User: Which surface of the target does this binder cover? The target is a bacterial antitoxin Xre-like helix-turn-helix domain-containing protein, and the design is a 74-residue minibinder.

Target: MFGQSIGIQAGKLEDLIVTLKKGLPVSSLNKLCKHMGVPESRLATTVNIAQRTLTRRKLEGRFRPDESERVLRIARLFERAVAVMGSEQSAQQWFQSTGQRPWKENTSGVRRHGTWRSGS

Starting binder: DEIERRLEDLFDGVGEAESVDLWEKSGLTMFQTTEKYFEIALKKLGLELSQAEKDEYILVFVEKSARLHKRLNQ

Structure prediction before any mutation:
Amino acid sequence: MFGQSIGIQAGKLEDLIVTLKKGLPVSSLNKLCKHMGVPESRLATTVNIAQRTLTRRKLEGRFRPDESERVLRIARLFERAVAVMGSEQSAQQWFQSTGQRPWKENTSGVRRHGTWRSGS
Amino acid sequence: DEIERRLEDLFDGVGEAESVDLWEKSGLTMFQTTEKYFEIALKKLGLELSQAEKDEYILVFVEKSARLHKRLNQ
């Protein structure tokens, strides 16, 4: 069943199209976060939704259609990884894993992605 | 499917090593690396795909990337 990671039943293409045109319920993001094992803020960044925008969408109840498409796209990719790897836990590692190269061997030791922020 | 086959051949050839190199140098997640390398692969192959086609064909690279990650963590 497609869409389980976001809590919708998409058995027909027409139903999915209608849902996307109305916008996914904001709860879809929360459900996807639980399946993927990531904080809501990280997933919002991944789907290019600023925190201020997310706060507004929570009051409105639904994402915009373009935001919904990006959430659905991430859900599809995650569900495929689950299918390939055989577990949500393995797919979660794939989704979140960064290249944790020893910074001291390769360069001046500067990392600009998440590792840099934590790697002091 | 010719597009799928070309993408698979690219990944199985040079794409695996190039993906790991990109992943290690960029600080991106494996997911972000997969998305970025997919666009690189399309340019290498001269493929111009609609967004709908990209959304379908990227699943080929998702599958390859997930298997690669599994091997790297063994």

Model: It covers a mostly helical surface, where the target's hydrophobic Ile74, Leu77, Val84, Met85, Trp94 and Phe95 lie alongside Arg73, Arg76, Arg80 and a loop beginning at Ser97. The binder meets it with helix 3, the start of helix 2, the preceding loop and Trp23 of helix 1. All structures and binding effects here are computed estimates, untested by experiment.

User: Binder Asp55, in helix 3, forms a salt bridge with target Arg73. Which direction does affinity move with D55N?

Model: Upward, by prediction, so this becomes the running best. Asn55 rests against target Arg73 without the charge pairing. A neutral polar group may be cheaper to shield from water here.

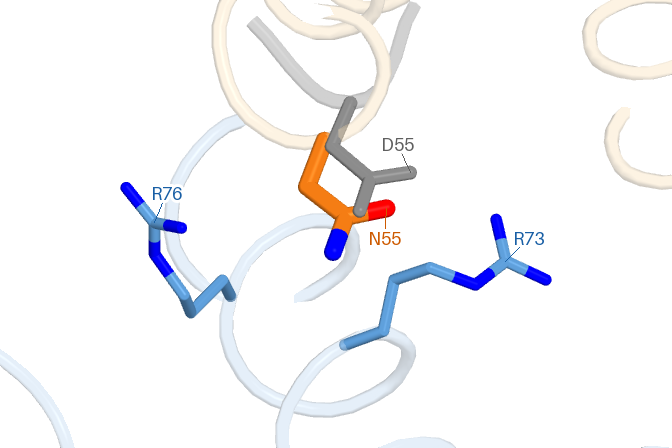
D55N beside target Arg73 and Arg76, with the old side chain gray, the new one orange and target residues blue. Each close-up shows one of several predicted models, with close polar atoms joined by dashes; the discussion ignores those that don't recur across predictions.

User: Binder Val20, in helix 1, has no lasting target contact, while Asn55 touches target Arg73. Would a V20R and N55L variant outcompete the running best?

Model: No, it is predicted to lose by a wide margin. Leu55 lies against target Arg73 and Arg76, but target Trp94 loses its hydrogen bond with binder Ser65 and its packing with binder Phe31. Those losses may outweigh the contacts gained elsewhere, and either mutation could be responsible.

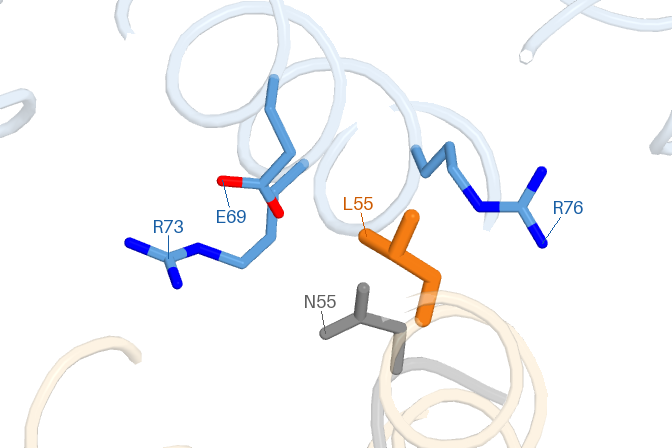
N55L with target Glu69, Arg73 and Arg76.

User: In the binder's helix 3, Ser65 touches and hydrogen-bonds to target Trp94, and Arg71 has no regular target partner. Suppose S65G and R71E are introduced. What happens to binding?

Model: It is expected to weaken greatly. Gly65 only grazes target Trp94, and the binder shifts, losing its Phe31 packing there and its Asn55 contact with target Arg73. Glycine removes the hydroxyl and may loosen the helix, though R71E could contribute.

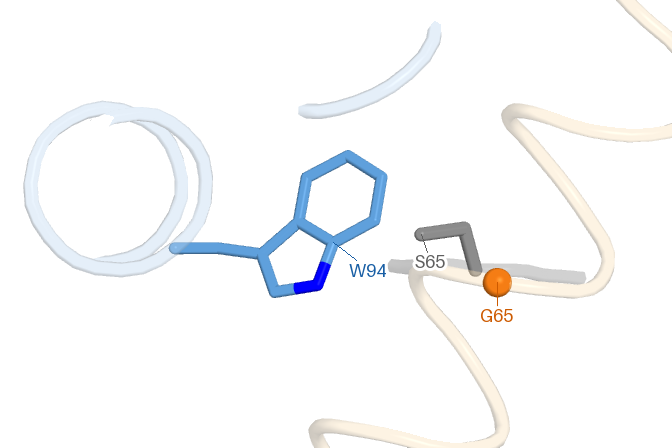
S65G next to target Trp94.

User: Binder Phe31, in helix 2, nestles among target Ile74, Leu77, Trp94 and Phe95, and binder Asn55 meets target Arg73. Will the target be bound less tightly after F31N and N55D?

Model: Yes, less tightly in the prediction. Asn31 keeps only target Trp94 and Phe95, while Asp55 regains its salt bridge and binder Glu35 loses its own to target Arg73. Undoing D55N probably costs something, and a small polar residue at 31 likely covers the hydrophobic patch poorly.

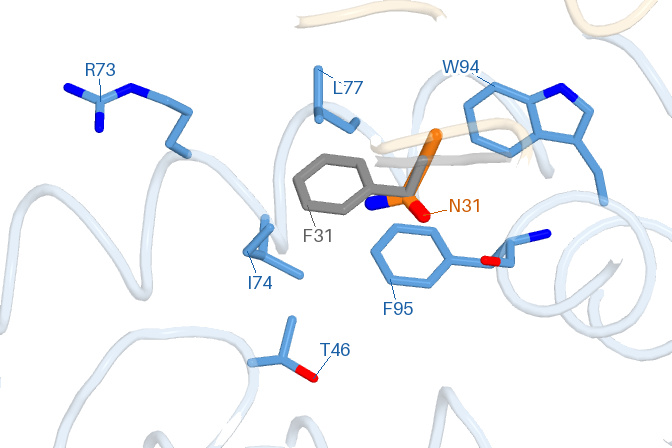
F31N among target Thr46, Arg73, Ile74, Leu77, Trp94 and Phe95.

User: The binder's Ser26, in helix 1, makes no persistent target contact, and its Glu35, in helix 2, pairs with the charge of target Arg73. Can you tell me whether S26W with E35D improves or worsens binding?

Model: It worsens predicted binding severely. No reliable arrangement of the complex emerges, so the new contacts are unknown. Aspartate might fall short of the arginine, or tryptophan might crowd its neighbors.

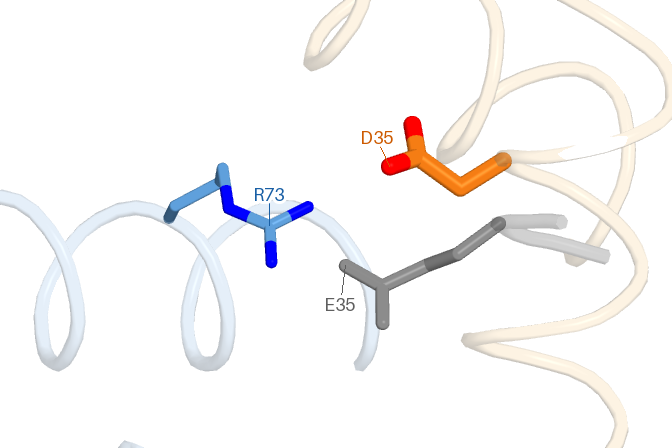
E35D near target Arg73, with the variant laid onto the running best's pose.

User: Binder Met30, in helix 2, leans on target Trp94 and shares a backbone hydrogen bond with target Ser97. The binder's terminal Gln74 has no stable target contact. Consider M30Q with Q74S. Does it raise, lower or preserve binding?

Model: It lowers it sharply in the model, leaving no trustworthy pose. Placing a polar amide against the tryptophan is a plausible cause, but this trial does not isolate it.

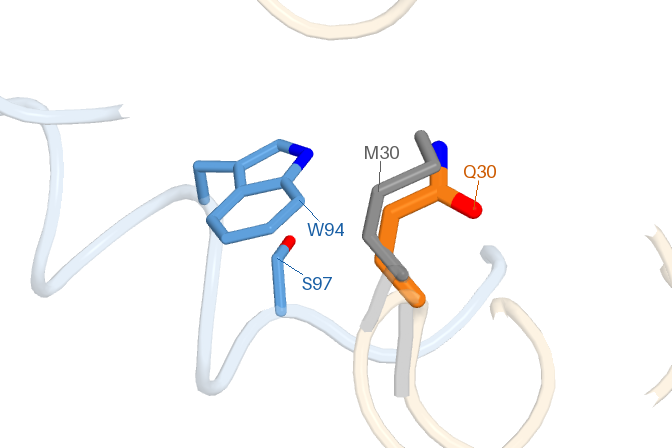
M30Q by target Trp94 and Ser97, superimposed on the running best's pose.

User: Neither the binder's Glu16 in helix 1 nor its Leu68 in helix 3 consistently touches the target. Which way does affinity move with E16L and L68K?

Model: Steeply downward, by prediction, and the binder cannot be placed with any certainty. The interface contacts do not explain this; the binder's own fold may be disturbed.

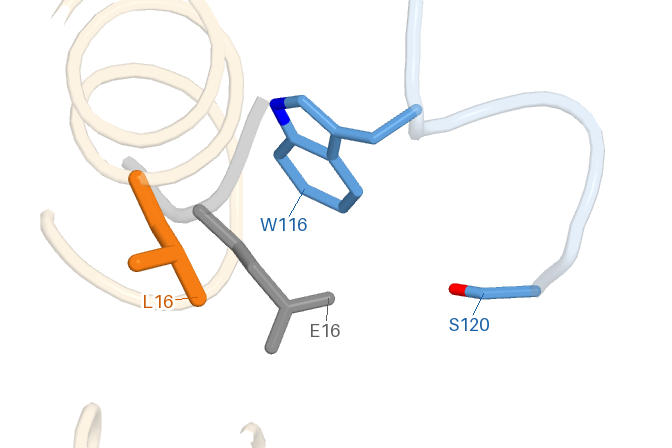
E16L with target Trp116 and Ser120, overlaid on the running best's pose.

User: In helix 3, binder Glu56 forms a salt bridge with target Arg76, and binder Leu59 sits against target Arg76, Leu77 and Arg80. Would an E56D and L59Q variant outcompete the running best?

Model: No, it is expected to lose badly. Asp56 keeps the salt bridge, but Gln59 only skims the residues that leucine rests on. The target's Leu77 and the hydrocarbon stems of its arginines probably favor a nonpolar partner, although the shorter acid at 56 may share the blame.

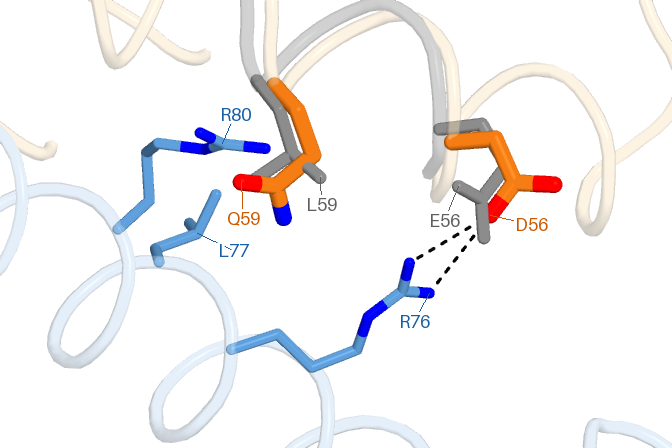
L59Q and E56D with target Arg76, Leu77 and Arg80.

User: Binder Asp21, like Glu16, sits in helix 1 without a lasting target contact. Suppose E16I and D21Y are introduced. What happens to binding?

Model: It is predicted to weaken greatly, with no dependable pose. Contacts offer no explanation, although trading two acidic residues for hydrophobic ones might unsettle the binder. Both variants that replace Glu16 fare poorly, but each carries a second mutation.

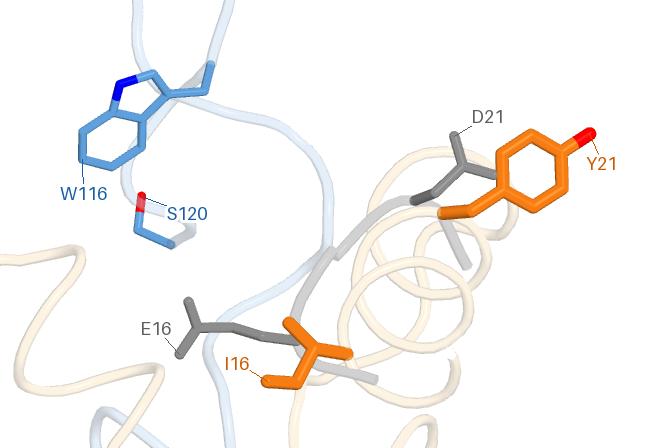
E16I and D21Y with target Trp116 and Ser120.

User: The binder's Val20 stays largely clear of the target. Will the target be bound less tightly after V20E alone?

Model: Yes, far less tightly in the model. Glu20 forms salt bridges with target Arg101 and Lys104, but the binder shifts: its Trp23 leaves target Ser97, and its Phe31 stops packing against target Trp94. Arginine at this position accompanies the same Phe31 loss, so a charge of either sign here may disturb how the binder sits.

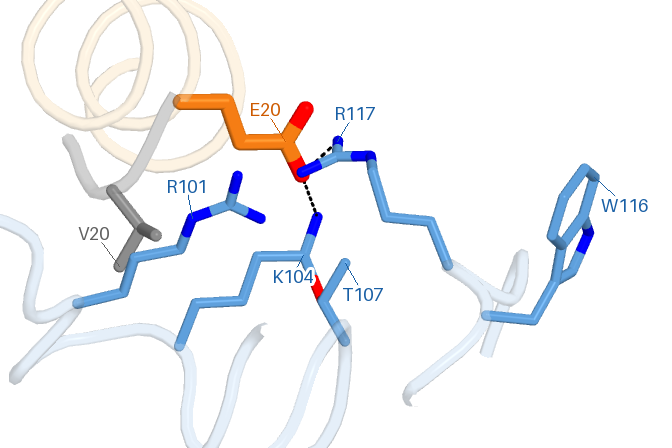
V20E with target Arg101, Lys104, Thr107, Trp116 and Arg117.

User: Binder Val14, in helix 1, has no regular target partner, and His69, in helix 3, lies against target Gln93 and Trp94. Can you tell me whether V14Y with H69F improves or worsens binding?

Model: It improves predicted binding, and both mutations join the running best. Phe69 touches target Met85 and Ser97 as well as Gln93 and Trp94, while binder Tyr14 stays off the interface. A nonpolar ring plausibly suits the methionine and tryptophan, though the credit cannot be divided between the mutations.

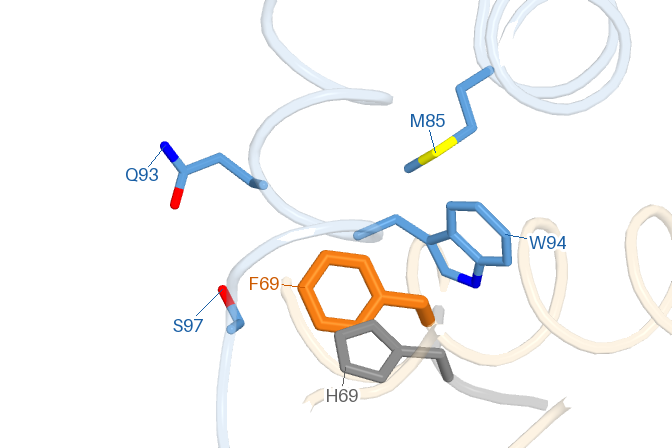
H69F with target Met85, Gln93, Trp94 and Ser97.

User: Binder Ser19, in helix 1, lacks a stable target contact, and Lys70, in helix 3, just brushes target Val84 and Met85. Consider S19L with K70M. Does it raise, lower or preserve binding?

Model: It raises computed binding, so both are carried forward. Met70 settles onto target Val84 and Met85, and binder Leu19 has no regular target partner. Some packing is lost, between binder Leu59 and target Arg76 and between binder Ser65 and target Trp94. An uncharged chain likely fits the hydrophobic pair better than lysine does, but S19L could also help by steadying helix 1.

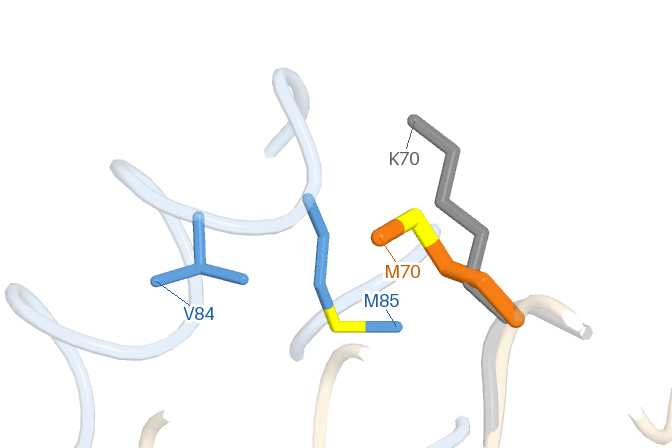
K70M beside target Val84 and Met85.

User: Binder Ile58, in helix 3, makes only glancing contact with target Arg73 and Leu77. Which direction does affinity move with I58M?

Model: It stays about level in the prediction, so the running best keeps isoleucine. Met58 reaches target Leu77, and the binder's Leu59 and Val62 pick up target Arg76 and Ala81, respectively. However, binder Phe31 loses a backbone hydrogen bond to target Trp94, which may cancel the extra packing.

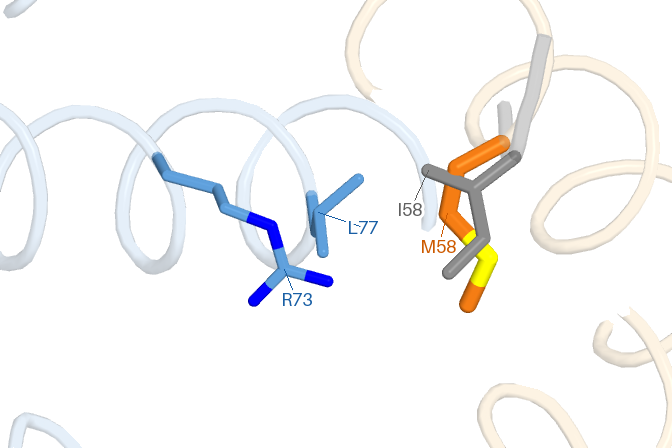
I58M near target Arg73 and Leu77.

User: Thr29, in the binder's loop before helix 2, hydrogen-bonds to the backbone of target Phe95 and touches target Gln96. Binder Phe31 lies among target Ile74, Leu77, Trp94 and Phe95, with that backbone bond to Trp94. Would a T29Y and F31W variant outcompete the running best?

Model: No, it is predicted to fall far behind. The binder takes a different pose, with its Tyr29 on target Thr46 and its Trp31 on target Arg73 and Leu77, and both hydrogen bonds are gone. One or both of the larger side chains may be too bulky for the original fit.

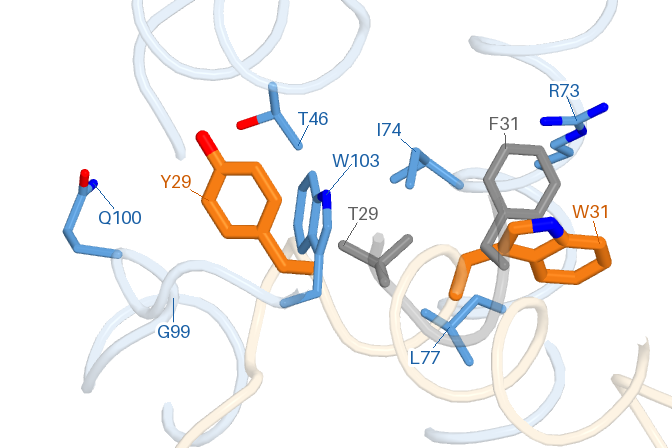
F31W and T29Y with target Thr46, Arg73, Ile74, Leu77, Gly99, Gln100 and Trp103.

User: Gly27, in the same binder loop, lightly touches target Thr98, and binder Glu35 has its salt bridge with target Arg73. Suppose G27I and E35A are introduced. What happens to binding?

Model: It is expected to weaken severely, and no convincing complex emerges. Alanine cannot form the salt bridge, and a branched isoleucine may prevent a loop shape that glycine allows. Together with the E35D trial, this suggests that Glu35 matters, though neither trial changes it alone.

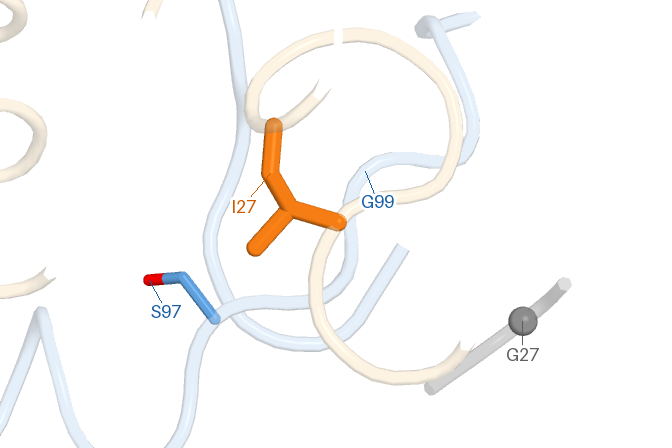
G27I near target Ser97 and Gly99, with the variant placed on the running best's pose.

User: Binder Val20 still has no persistent target contact. Will the target be bound less tightly after V20L?

Model: No, about as tightly by prediction, and the running best keeps valine. Leu20 merely grazes target Trp116. Set beside the arginine and glutamate variants, this suggests that the position tolerates another nonpolar residue more readily than a charge.

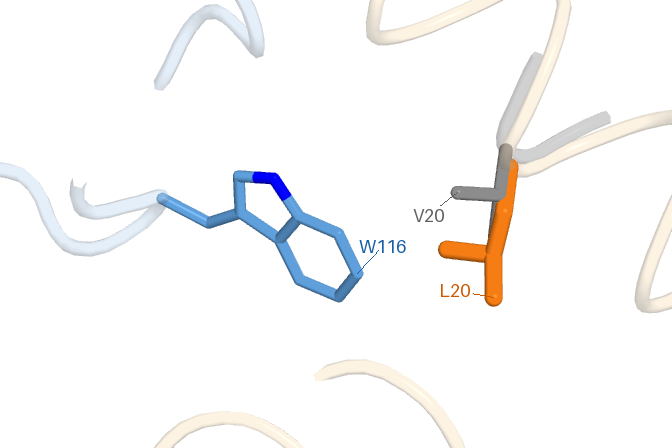
V20L next to target Trp116.

User: Binder Trp23 lies along target Ser97, Thr98 and Gly99, hydrogen-bonding to the Ser97 backbone. Binder Glu63, in helix 3, touches target Arg80 and Val84 and forms a salt bridge with that arginine. Can you tell me whether W23Y with E63L improves or worsens binding?

Model: It worsens modeled binding greatly. Tyr23 keeps the loop contacts and adds a hydrogen bond to the backbone of target Thr98. Binder Leu63 retains only target Val84, and binder Val62 loses target Leu77. Giving up the charge pair with Arg80 is a plausible cause, but the smaller ring at 23 could also count.

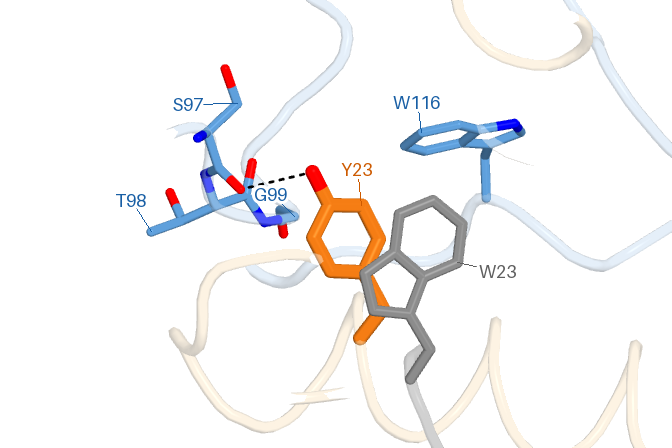
W23Y with target Ser97, Thr98, Gly99 and Trp116.

User: Binder Glu24, in helix 1, scarcely reaches target Gly99 and Gln100. Consider E24V. Does it raise, lower or preserve binding?

Model: It roughly preserves predicted binding, and the running best is unchanged. Val24 makes similarly faint contact with target Gly99, Gln100 and Arg101. Probably neither side chain contributes much at this edge of the interface.

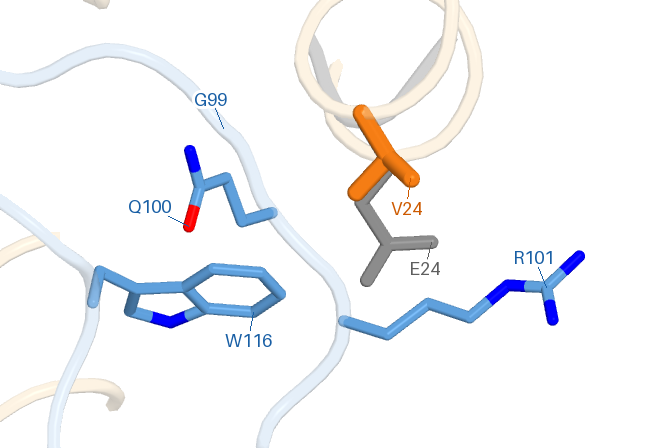
E24V with target Gly99, Gln100, Arg101 and Trp116.

User: Which design is the best overall?

Model: The one carrying V14Y, S19L, D55N, H69F and K70M. It is predicted to bind far better than the starting design, and its interface is modeled with confidence.

Final binder: DEIERRLEDLFDGYGEAELVDLWEKSGLTMFQTTEKYFEIALKKLGLELSQAEKNEYILVFVEKSARLFMRLNQ

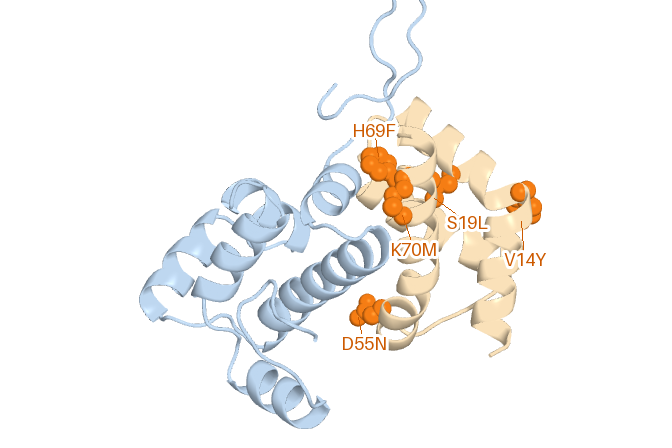
The whole final complex, with the target pale blue, the binder pale orange and side chains that differ from the start as orange spheres.

User: What does this target want from a binder?

Model: The predictions favor nonpolar side chains over its hydrophobic center. Binder Phe31 fits among target Ile74, Leu77, Trp94 and Phe95, binder Met30 covers target Trp94, and binder Leu59 and Val62 lie on target Leu77 and Arg80. The binder's Phe69 and Met70 extend this cover, over target Trp94 and over target Val84 and Met85 respectively, although each arrives with a second mutation.

Around that center, the favored design is polar. Its Glu35, Glu56 and Glu63 pair with target Arg73, Arg76 and Arg80, while at 55 a neutral asparagine, hydrogen-bonded to target Arg73, is preferred to aspartate. Binder Ser65 hydrogen-bonds to target Trp94, and the binder's Trp23, Thr29, Met30 and Phe31 bond to the target backbone between Trp94 and Ser97.

The predictions disfavor variants with polar amides at 30, 31 or 59, bulkier residues at 29 and 31, glycine at 65, or replacements for Glu16, Glu35 or Glu63, though all of that evidence comes from paired mutations. They also disfavor a charge at 20, where even new salt bridges come with much weaker computed binding as the packing on target Trp94 slips.